The target is a DUF2513 domain-containing protein from Enterobacteriaceae, and the sequence here may be just one domain of it. The site combines short strands, nearby loops and part of a helix, with hydrophobic and charged side chains close together.

Target sequence: MKRDMDLLRRMVLCLQDNSRRRPLTALDGVDQRLFNYHALLLVQANIAVGTVEPIQAGIPMKALLFELTWEGQDFADSIRNDTVWEKAKQNVIKPVAGWSFSILKDYLKAELTKYLPPL

The binder is a 122-residue nanobody with three variable loops, CDR1, CDR2 and CDR3.

Starting sequence: QVQLQESGGGLVQAGGSLRLSCAASGTTISNRGMGWYRQAPGKEREFVATIVNGRYIDYADSVKGRFTISRDNAKNTVYLQMNSLKPEDTAVYYCAVFPIYTAGGGPLPSYWGQGTQVTVSS

The predicted pose of the binder on its target:
């Protein structure tokens, strides 16, 4: 099962916007197995706090995402801007063979520096 | 050493009720996730209900409104009250204890009980 980075972005931003602090367990229009797999990725990457249980096929039987970690809040902030996100997809995710999450985070940080006030 | 002992299974007629218990030893459940899962013959194990650290309770759609998960931290025990049972609920029911992932967490081991048989006759 491949990582869907647009799905991960939706999940992360949904967690950031969750003022009621109810666990995120599903998204409308998203297959539950796909959601559970991506929830596992978020907790493994230390982006979200939650619970996941693997099933016999390696996909979680149940996933609950409670909140973002400190690093998860930074990631959410960095991907919230649609222009920055589209650039990350075009310049890192799509063209770079063997890209990593670390490379993506470095790219996002550099792009966001363009929005800082002049010194 | 962590051990989970399920009890309360058995044979019941459709429309009946059962209450499953899962007593934990070797760990405290107060700061952990607990869940019930089931496996029918020839099928994969599936999620039934979860209770996480007093913050959250959830159920599979197929059991919502009929099943209730609860826990008693003083007895280190989680329960599953099963009402309006159907033949489709026939399965081995497993209790599980799992850690809550926090900052810096990788996959952590879960502990499973041995299971208790629930059989619902038509």
């Amino acid at each position: 099962m491949k990582r869907d980075m647009d799905l991960l972005r939706r999940m992360v931003l949904c967690l950031q916007d969750n003022s009621r602090r109810r666990p995120l367990t599903a998204l409308d229009g998203v297959d539950q197995r796909l959601f559970n797999y991506h929830a596992l990725l978020l907790v493994q990457a230390n982006i979200a706090v939650g619970t996941v249980e693997p099933i016999q096929a390696g996909i979680p039987m149940k996933a609950l995402l409670f909140e973002l970690t400190w690093e998860g809040q930074d990631f959410a902030d960095s991907i919230r801007n649609d222009t920055v996100w589209e650039k990350a997809k075009q310049n890192v995710i799509k063209p770079v063979a063997g890209w990593s999450f670390s490379i993506l985070k470095d790219y996002l940080k550099a792009e966001l520096t363009k929005y800082l006030p002049p010194l | 050493q962590v051990q989970l002992q399920e009890s309360g299974g058995g044979l019941v007629q459709a429309g009946g009720s059962l209450r499953l218990s899962c007593a934990a030893s070797g760990t405290t459940i107060s700061n952990r996730g607990m869940g019930w899962y089931r496996q029918a013959p020839g099928k994969e194990r599936e999620f039934v209900a979860t209770i996480v650290n007093g913050r959250y309770i959830d159920y599979a759609d197929s059991v919502k409104g009929r099943f209730t998960i609860s826990r008693d931290n003083a007895k280190n025990t989680v329960y599953l009250q099963m009402n309006s049972l159907k033949p489709e609920d026939t399965a081995v029911y497993y209790c599980a204890v799992f850690p809550i992932y926090t900052a810096g967490g990788g996959p952590l081991p879960s502990y499973w009980g041995q299971g208790t048989q629930v059989t619902v006759s038509s």

Residues are numbered sequentially along each chain, without an antibody numbering scheme. All structures and binding effects here are computed, and none has been measured. The starting design, which has no reliably modelled position on the target, serves as the initial running best.

The first mutant carries Tyr56His in the binder's CDR2, where the tyrosine has no assignable contacts. It scores below the starting design. Its placement is also uncertain, so contacts cannot explain the cost of this smaller, more polar ring.

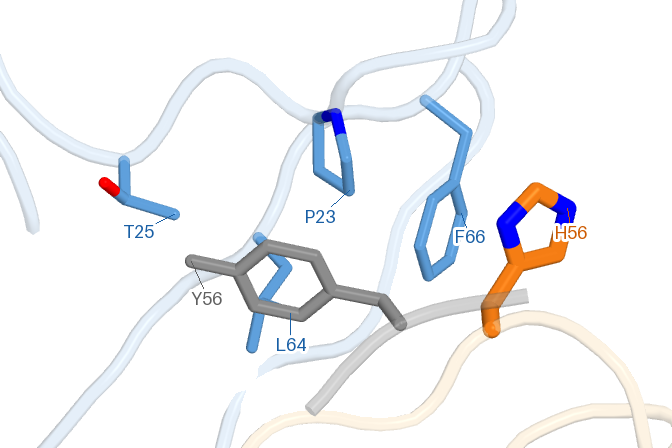
Tyr56His near target Pro23, Leu64 and Phe66, with the old side chain gray, the new one orange and target residues blue. Here and below, any dashes link polar atoms that lie close in one sampled model; the discussion ignores those that don't recur across predictions.

Ile100Val shortens a branched CDR3 side chain whose partners are likewise unknown. The mutation is expected to hurt. The binder still has no settled position, and less hydrophobic surface is only a possible reason for the decline.

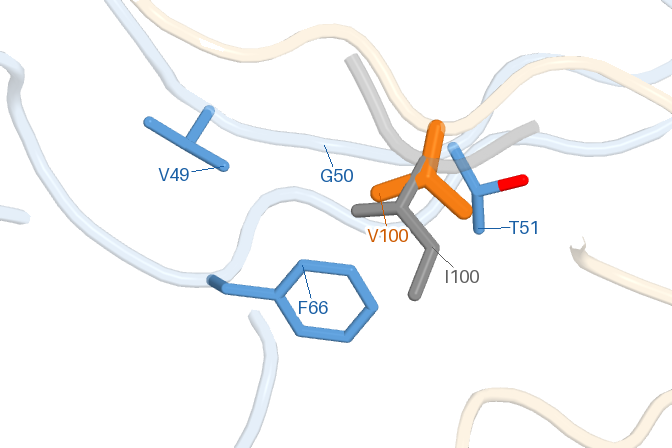
Ile100Val beside target Val49, Gly50, Thr51 and Phe66.

Tyr56Leu returns to the CDR2 tyrosine, still without defined partners, and substitutes an aliphatic side chain. This mutant is inferior by the score. No dependable complex emerges, although the result hints that hydrophobicity alone cannot replace the tyrosine.

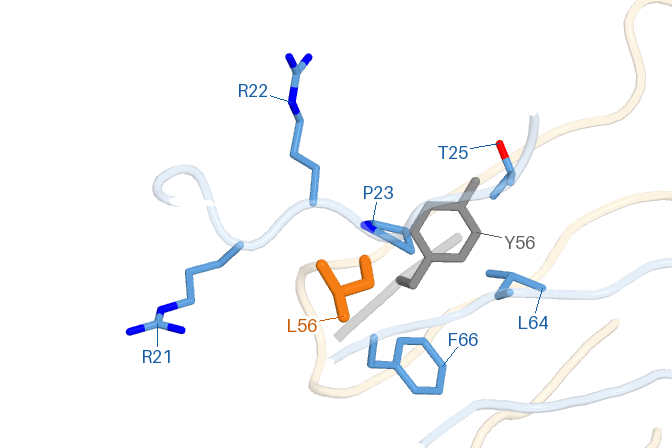
Tyr56Leu with target Arg22, Pro23, Leu64 and Phe66.

Asp58Asn removes a negative charge from CDR2, while Ser110Pro constrains the CDR3 backbone. Neither original residue has established contacts. Together they are predicted to be damaging. The docking remains unresolved, and the two effects cannot be separated.

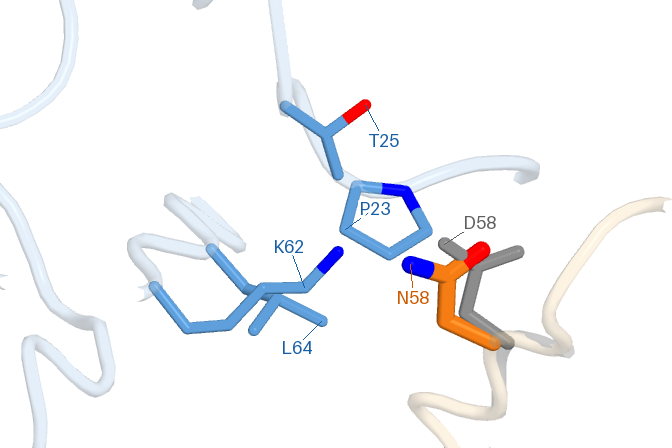
Asp58Asn near target Thr25, Lys62 and Leu64, with the old binder overlaid on the new pose.

Met34Ser puts a small polar residue in CDR1, in place of a methionine with no known target partner. The mutant scores above the starting design and becomes the running best. The binder now has a defined position, yet Ser34 makes no consistent contact with the target. This position usually faces into a nanobody's core, so the effect may be indirect, through how the loops sit.

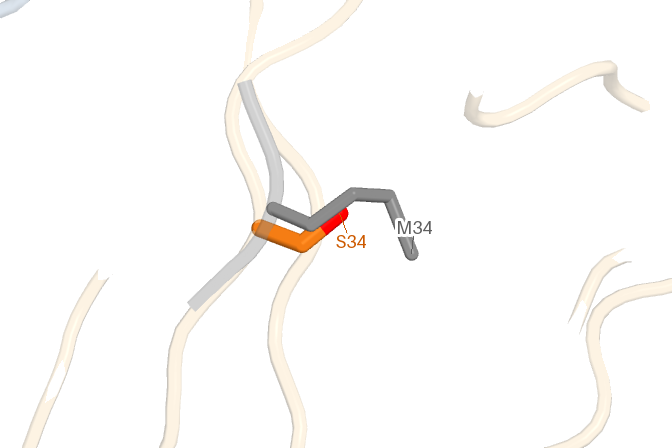
Met34Ser, with no target residue close enough to be drawn.

In this new background, Ser110Arg replaces a CDR3 serine that hydrogen-bonds to target Glu53. The mutation is expected to hurt. The complex becomes uncertain again, and no salt bridge can be assigned despite the opposite charges. Arginine may be too long to use the serine's geometry.

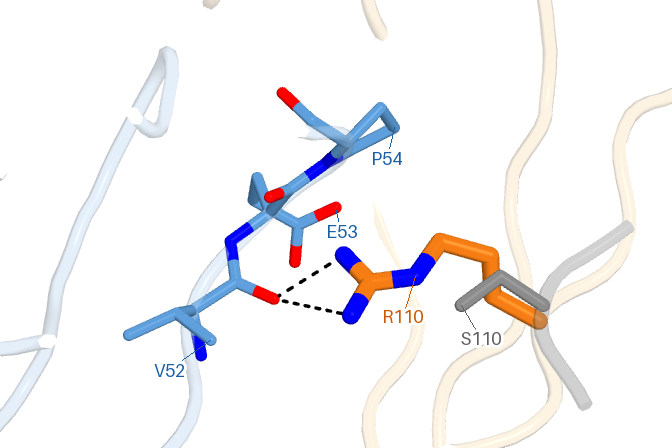
Ser110Arg beside target Val52, Glu53 and Pro54.

Phe98Met and Pro99Leu alter adjacent CDR3 residues. The phenylalanine lies against target Thr51, Glu53 and Pro54, and the proline against Glu53. The modelled interface deteriorates, and the binder can no longer be placed with confidence. Both replacements are more flexible, which could loosen a well-shaped surface, but either might be responsible.

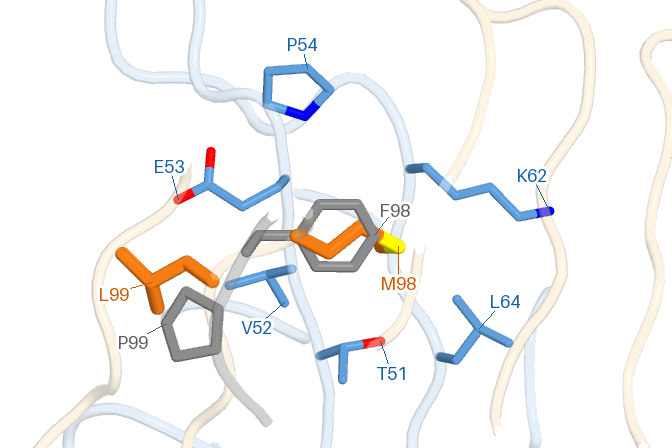
Phe98Met and Pro99Leu with target Thr51, Glu53 and Pro54.

Thr50Tyr enlarges a CDR2 residue that only grazes target Leu64. It scores below the running best. With the binder's position now in doubt, there are no new contacts to read, but the ring may need more room than is available.

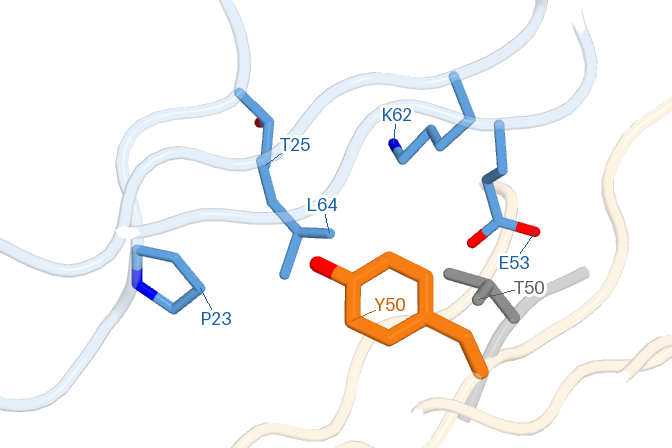
Thr50Tyr near target Glu53, Lys62 and Leu64.

Ile100His brings a polar ring to the CDR3 position that rests on target Thr51. The change is predicted to be damaging, and it leaves the docking unsettled. Since valine also fell short earlier, isoleucine's particular size and nonpolar shape may suit the surface of this strand.

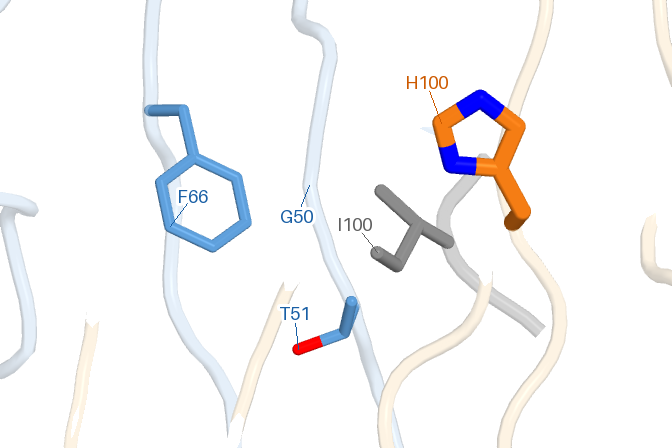
Ile100His next to target Gly50, Thr51 and Phe66.

Tyr56Lys and Pro99Glu introduce charges into CDR2 and CDR3. The tyrosine sits against target Pro23 and Phe66, and the proline against Glu53. This mutant is far inferior by the score and has no trustworthy placement. Lysine gives up a ring at a hydrophobic patch, and glutamate could repel Glu53. Either is plausible, but neither is tested alone.

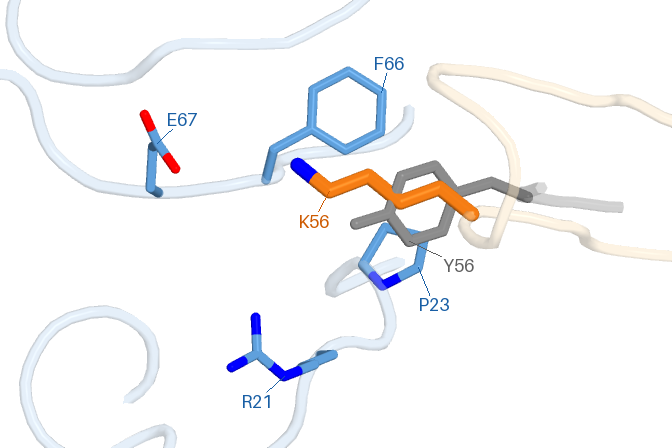
Tyr56Lys near target Arg21, Pro23 and Phe66.

Thr50Ala trims the CDR2 threonine that brushes target Leu64. The modelled interface deteriorates, and the binder's position becomes unclear. That light contact hardly explains the result. With both a larger and a smaller residue disfavored, threonine may be valuable for its fit or for supporting the binder's own strand.

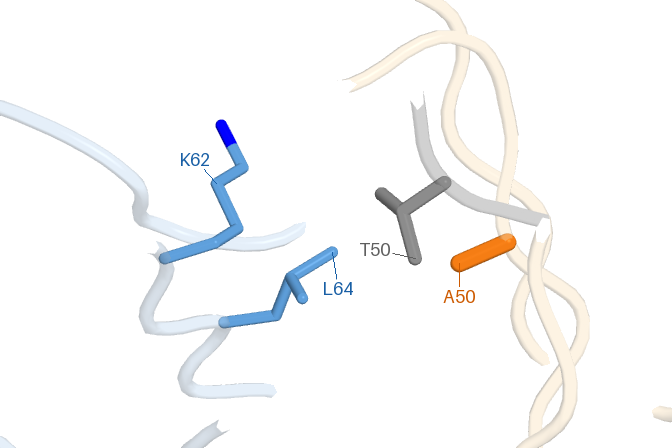
Thr50Ala beside target Lys62 and Leu64.

Tyr56Trp expands the CDR2 ring that meets target Pro23 and Phe66, while Leu108Phe replaces a CDR3 leucine with no persistent target contact. The pair is predicted to be advantageous, and both mutations enter the running best. Trp56 keeps the tyrosine's partners and also reaches target Arg22. Phe108 makes no steady contact, and binder Ala103 loses its packing against target Thr69. A broad indole is a natural match for proline, phenylalanine and arginine, but an indirect contribution from Phe108 cannot be excluded.

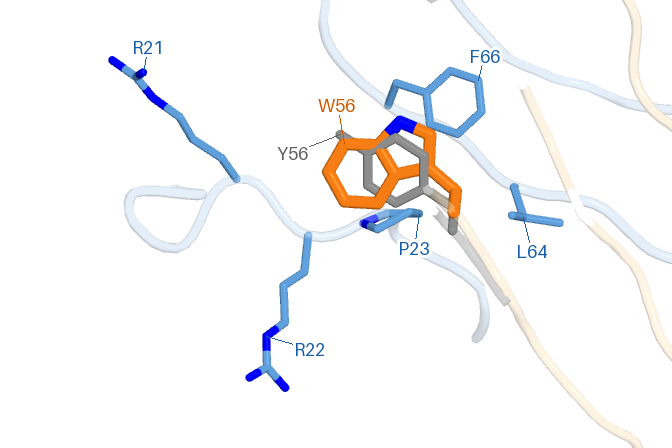
Tyr56Trp with target Arg22, Pro23 and Phe66.

Asp58Tyr replaces the CDR2 aspartate that lies against target Lys62 and forms a salt bridge with it. The mutant scores far below the running best, and no credible docking remains. Losing the charge pair while adding a bulky ring probably accounts for the drop.

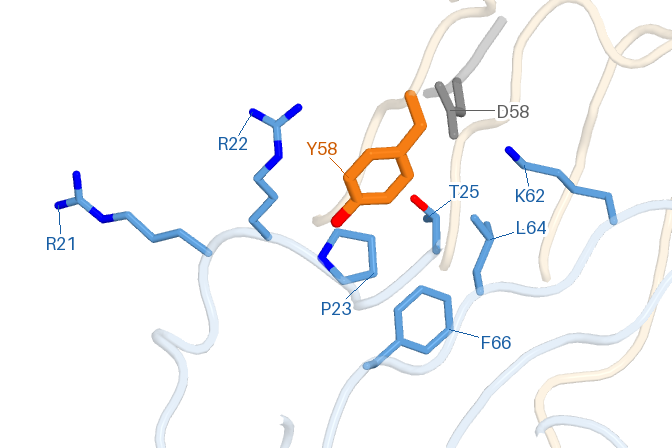
Asp58Tyr among target Pro23, Thr25, Lys62 and Leu64.

Trp56Met swaps the indole covering target Arg22, Pro23 and Phe66 for a slender, flexible chain. It is expected to hurt greatly, and the modelled complex loses its definition. Alongside the histidine and leucine results, this suggests that the patch favors a large, flat aromatic surface.

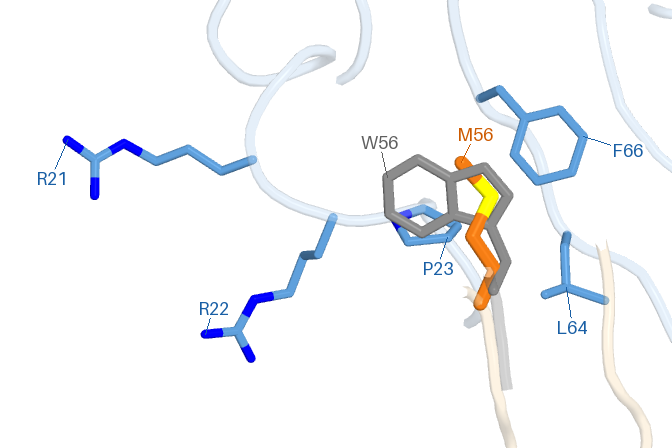
Trp56Met near target Arg22, Pro23 and Phe66.

Ala103Gly removes a CDR3 methyl group from a residue in marginal contact with target Asn46, Val49 and Thr69. The modelled interface improves, and this mutant becomes the running best. Gly103 still skims Asn46 and Thr69, while binder framework Arg45 gains a backbone hydrogen bond to target Gln56. Glycine's backbone freedom may let the loop relax and the whole binder seat differently.

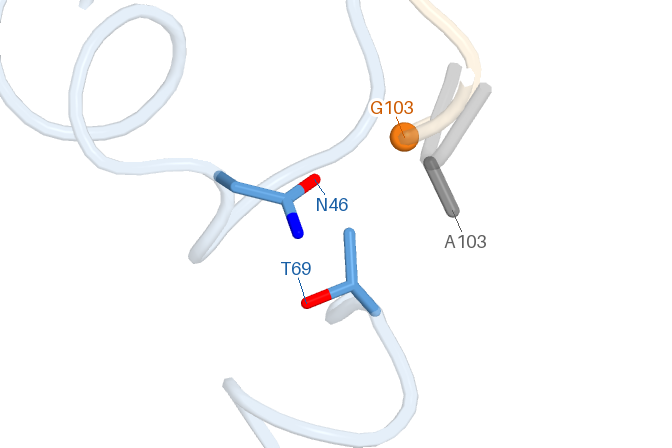
Ala103Gly beside target Asn46 and Thr69.

The next mutant combines Arg32Leu in CDR1 with Tyr101His and Pro109Tyr in CDR3. Arg32 and Pro109 have no lasting target contacts. Tyr101 nestles against target Val43, Val52 and Glu53, hydrogen-bonds to Glu53 and pairs backbone to backbone with Gly50. The mutant is far superior by the score, and all three mutations join the running best.

His101 gives up Val52 but keeps the tyrosine's other interactions, and Leu32 stays out of steady contact. Tyr109 gains a backbone hydrogen bond to Glu53, while binder Ser110 loses its bond to that residue. Binder Phe108 now settles against Leu40, Val43 and Gln44 on the target helix. Unlike proline, tyrosine has a backbone NH to donate, and the smaller histidine may leave room for Phe108. A rearranged CDR3 is thus a likely explanation, though no single mutation can take the credit.

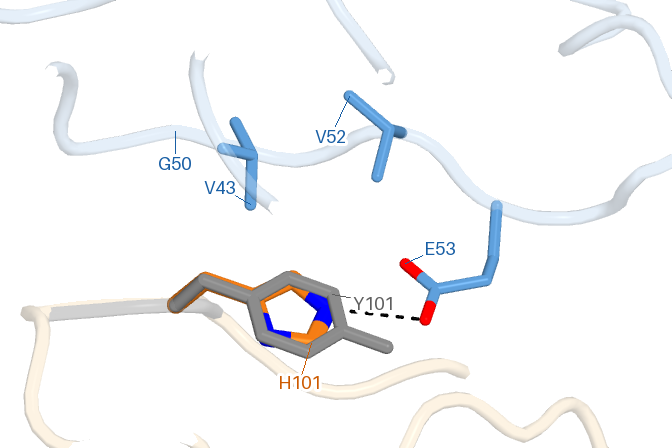
Tyr101His with target Val43, Gly50, Val52 and Glu53.

Asp58Leu puts a hydrophobic side chain in place of the CDR2 aspartate, which still touches target Lys62 and forms the salt bridge. The mutation is predicted to be damaging. Leu58 contacts target Thr25 and Leu64 instead, and binder Tyr109 loses its backbone bond to Glu53. The new packing apparently cannot repay the lost charge pair, consistent with the decline in every mutant that removes this aspartate.

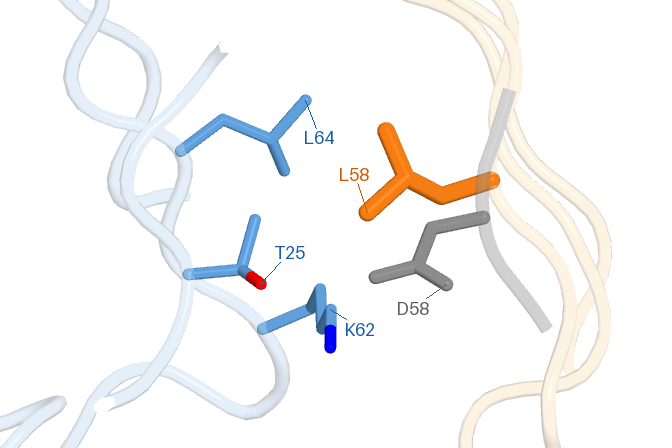
Asp58Leu among target Thr25, Lys62 and Leu64.

Phe98Arg places a positive charge where the CDR3 ring spans target Thr51, Glu53 and Pro54. The modelled interface deteriorates sharply. Arg98 does touch Glu53 and form a salt bridge with it, but contact with Thr51 and Pro54 disappears. Binder His101 also stops packing against Glu53, and the bond between binder Arg45 and target Gln56 is lost. The ring's broad fit seems to be worth more than the added charge pair.

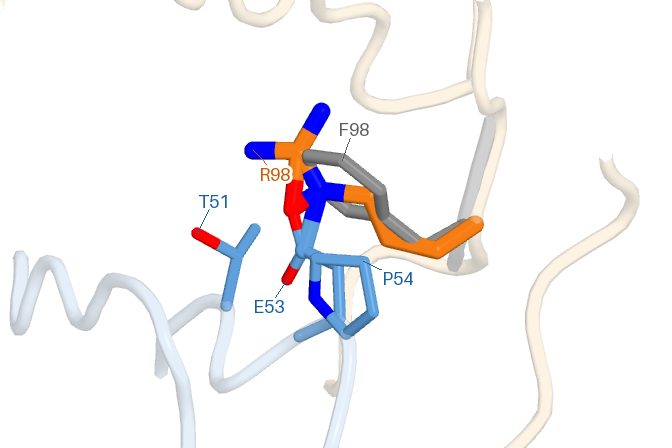
Phe98Arg against target Thr51, Glu53 and Pro54.

The best design overall carries Arg32Leu, Met34Ser, Tyr56Trp, Tyr101His, Ala103Gly, Leu108Phe and Pro109Tyr. It scores far above the starting design, and its predicted interface is confident.

Final sequence: QVQLQESGGGLVQAGGSLRLSCAASGTTISNLGSGWYRQAPGKEREFVATIVNGRWIDYADSVKGRFTISRDNAKNTVYLQMNSLKPEDTAVYYCAVFPIHTGGGGPFYSYWGQGTQVTVSS

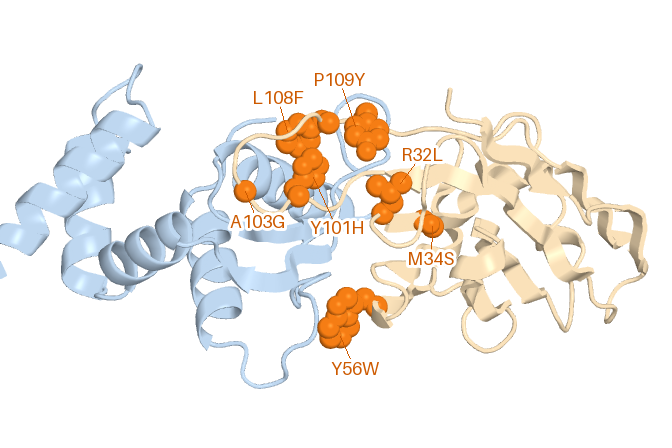
The whole final complex, with the target pale blue, the binder pale orange and side chains that differ from the start as orange spheres.

For this target, the predictions favor a CDR3 that fits closely along the stretch from Gly50 to Pro54. On the binder, that means an aromatic Phe98 over target Thr51, Glu53 and Pro54, with Pro99 retained beside it and a nonpolar Ile100 on Thr51. His101 and Tyr109 supply hydrogen bonds to target Gly50 and Glu53, largely through backbone, and Phe108 covers the helix at Leu40, Val43 and Gln44. Glycine is preferred to alanine at binder position 103, next to Gly104 and its backbone bond to target Asn46.

In CDR2, the predictions favor a large aromatic at 56 for target Arg22, Pro23 and Phe66, aspartate at 58 for Lys62, and a modest threonine at 50 beside Leu64. Serine at 34 in CDR1 appears to help indirectly. The framework contributes too, with binder Tyr37 and Trp112 against target Pro54 and Met61, Phe47 against Lys62 and Arg45 bonded to Gln56, although these positions remain untested.

The computed results argue against trading the rings at binder positions 56 and 98 for flexible chains, removing the charge at 58, or resizing the residues at 50 and 100. They also discourage arginine at 98 or 110 as a partner for target Glu53, which the best model engages through close packing and hydrogen bonds from uncharged groups.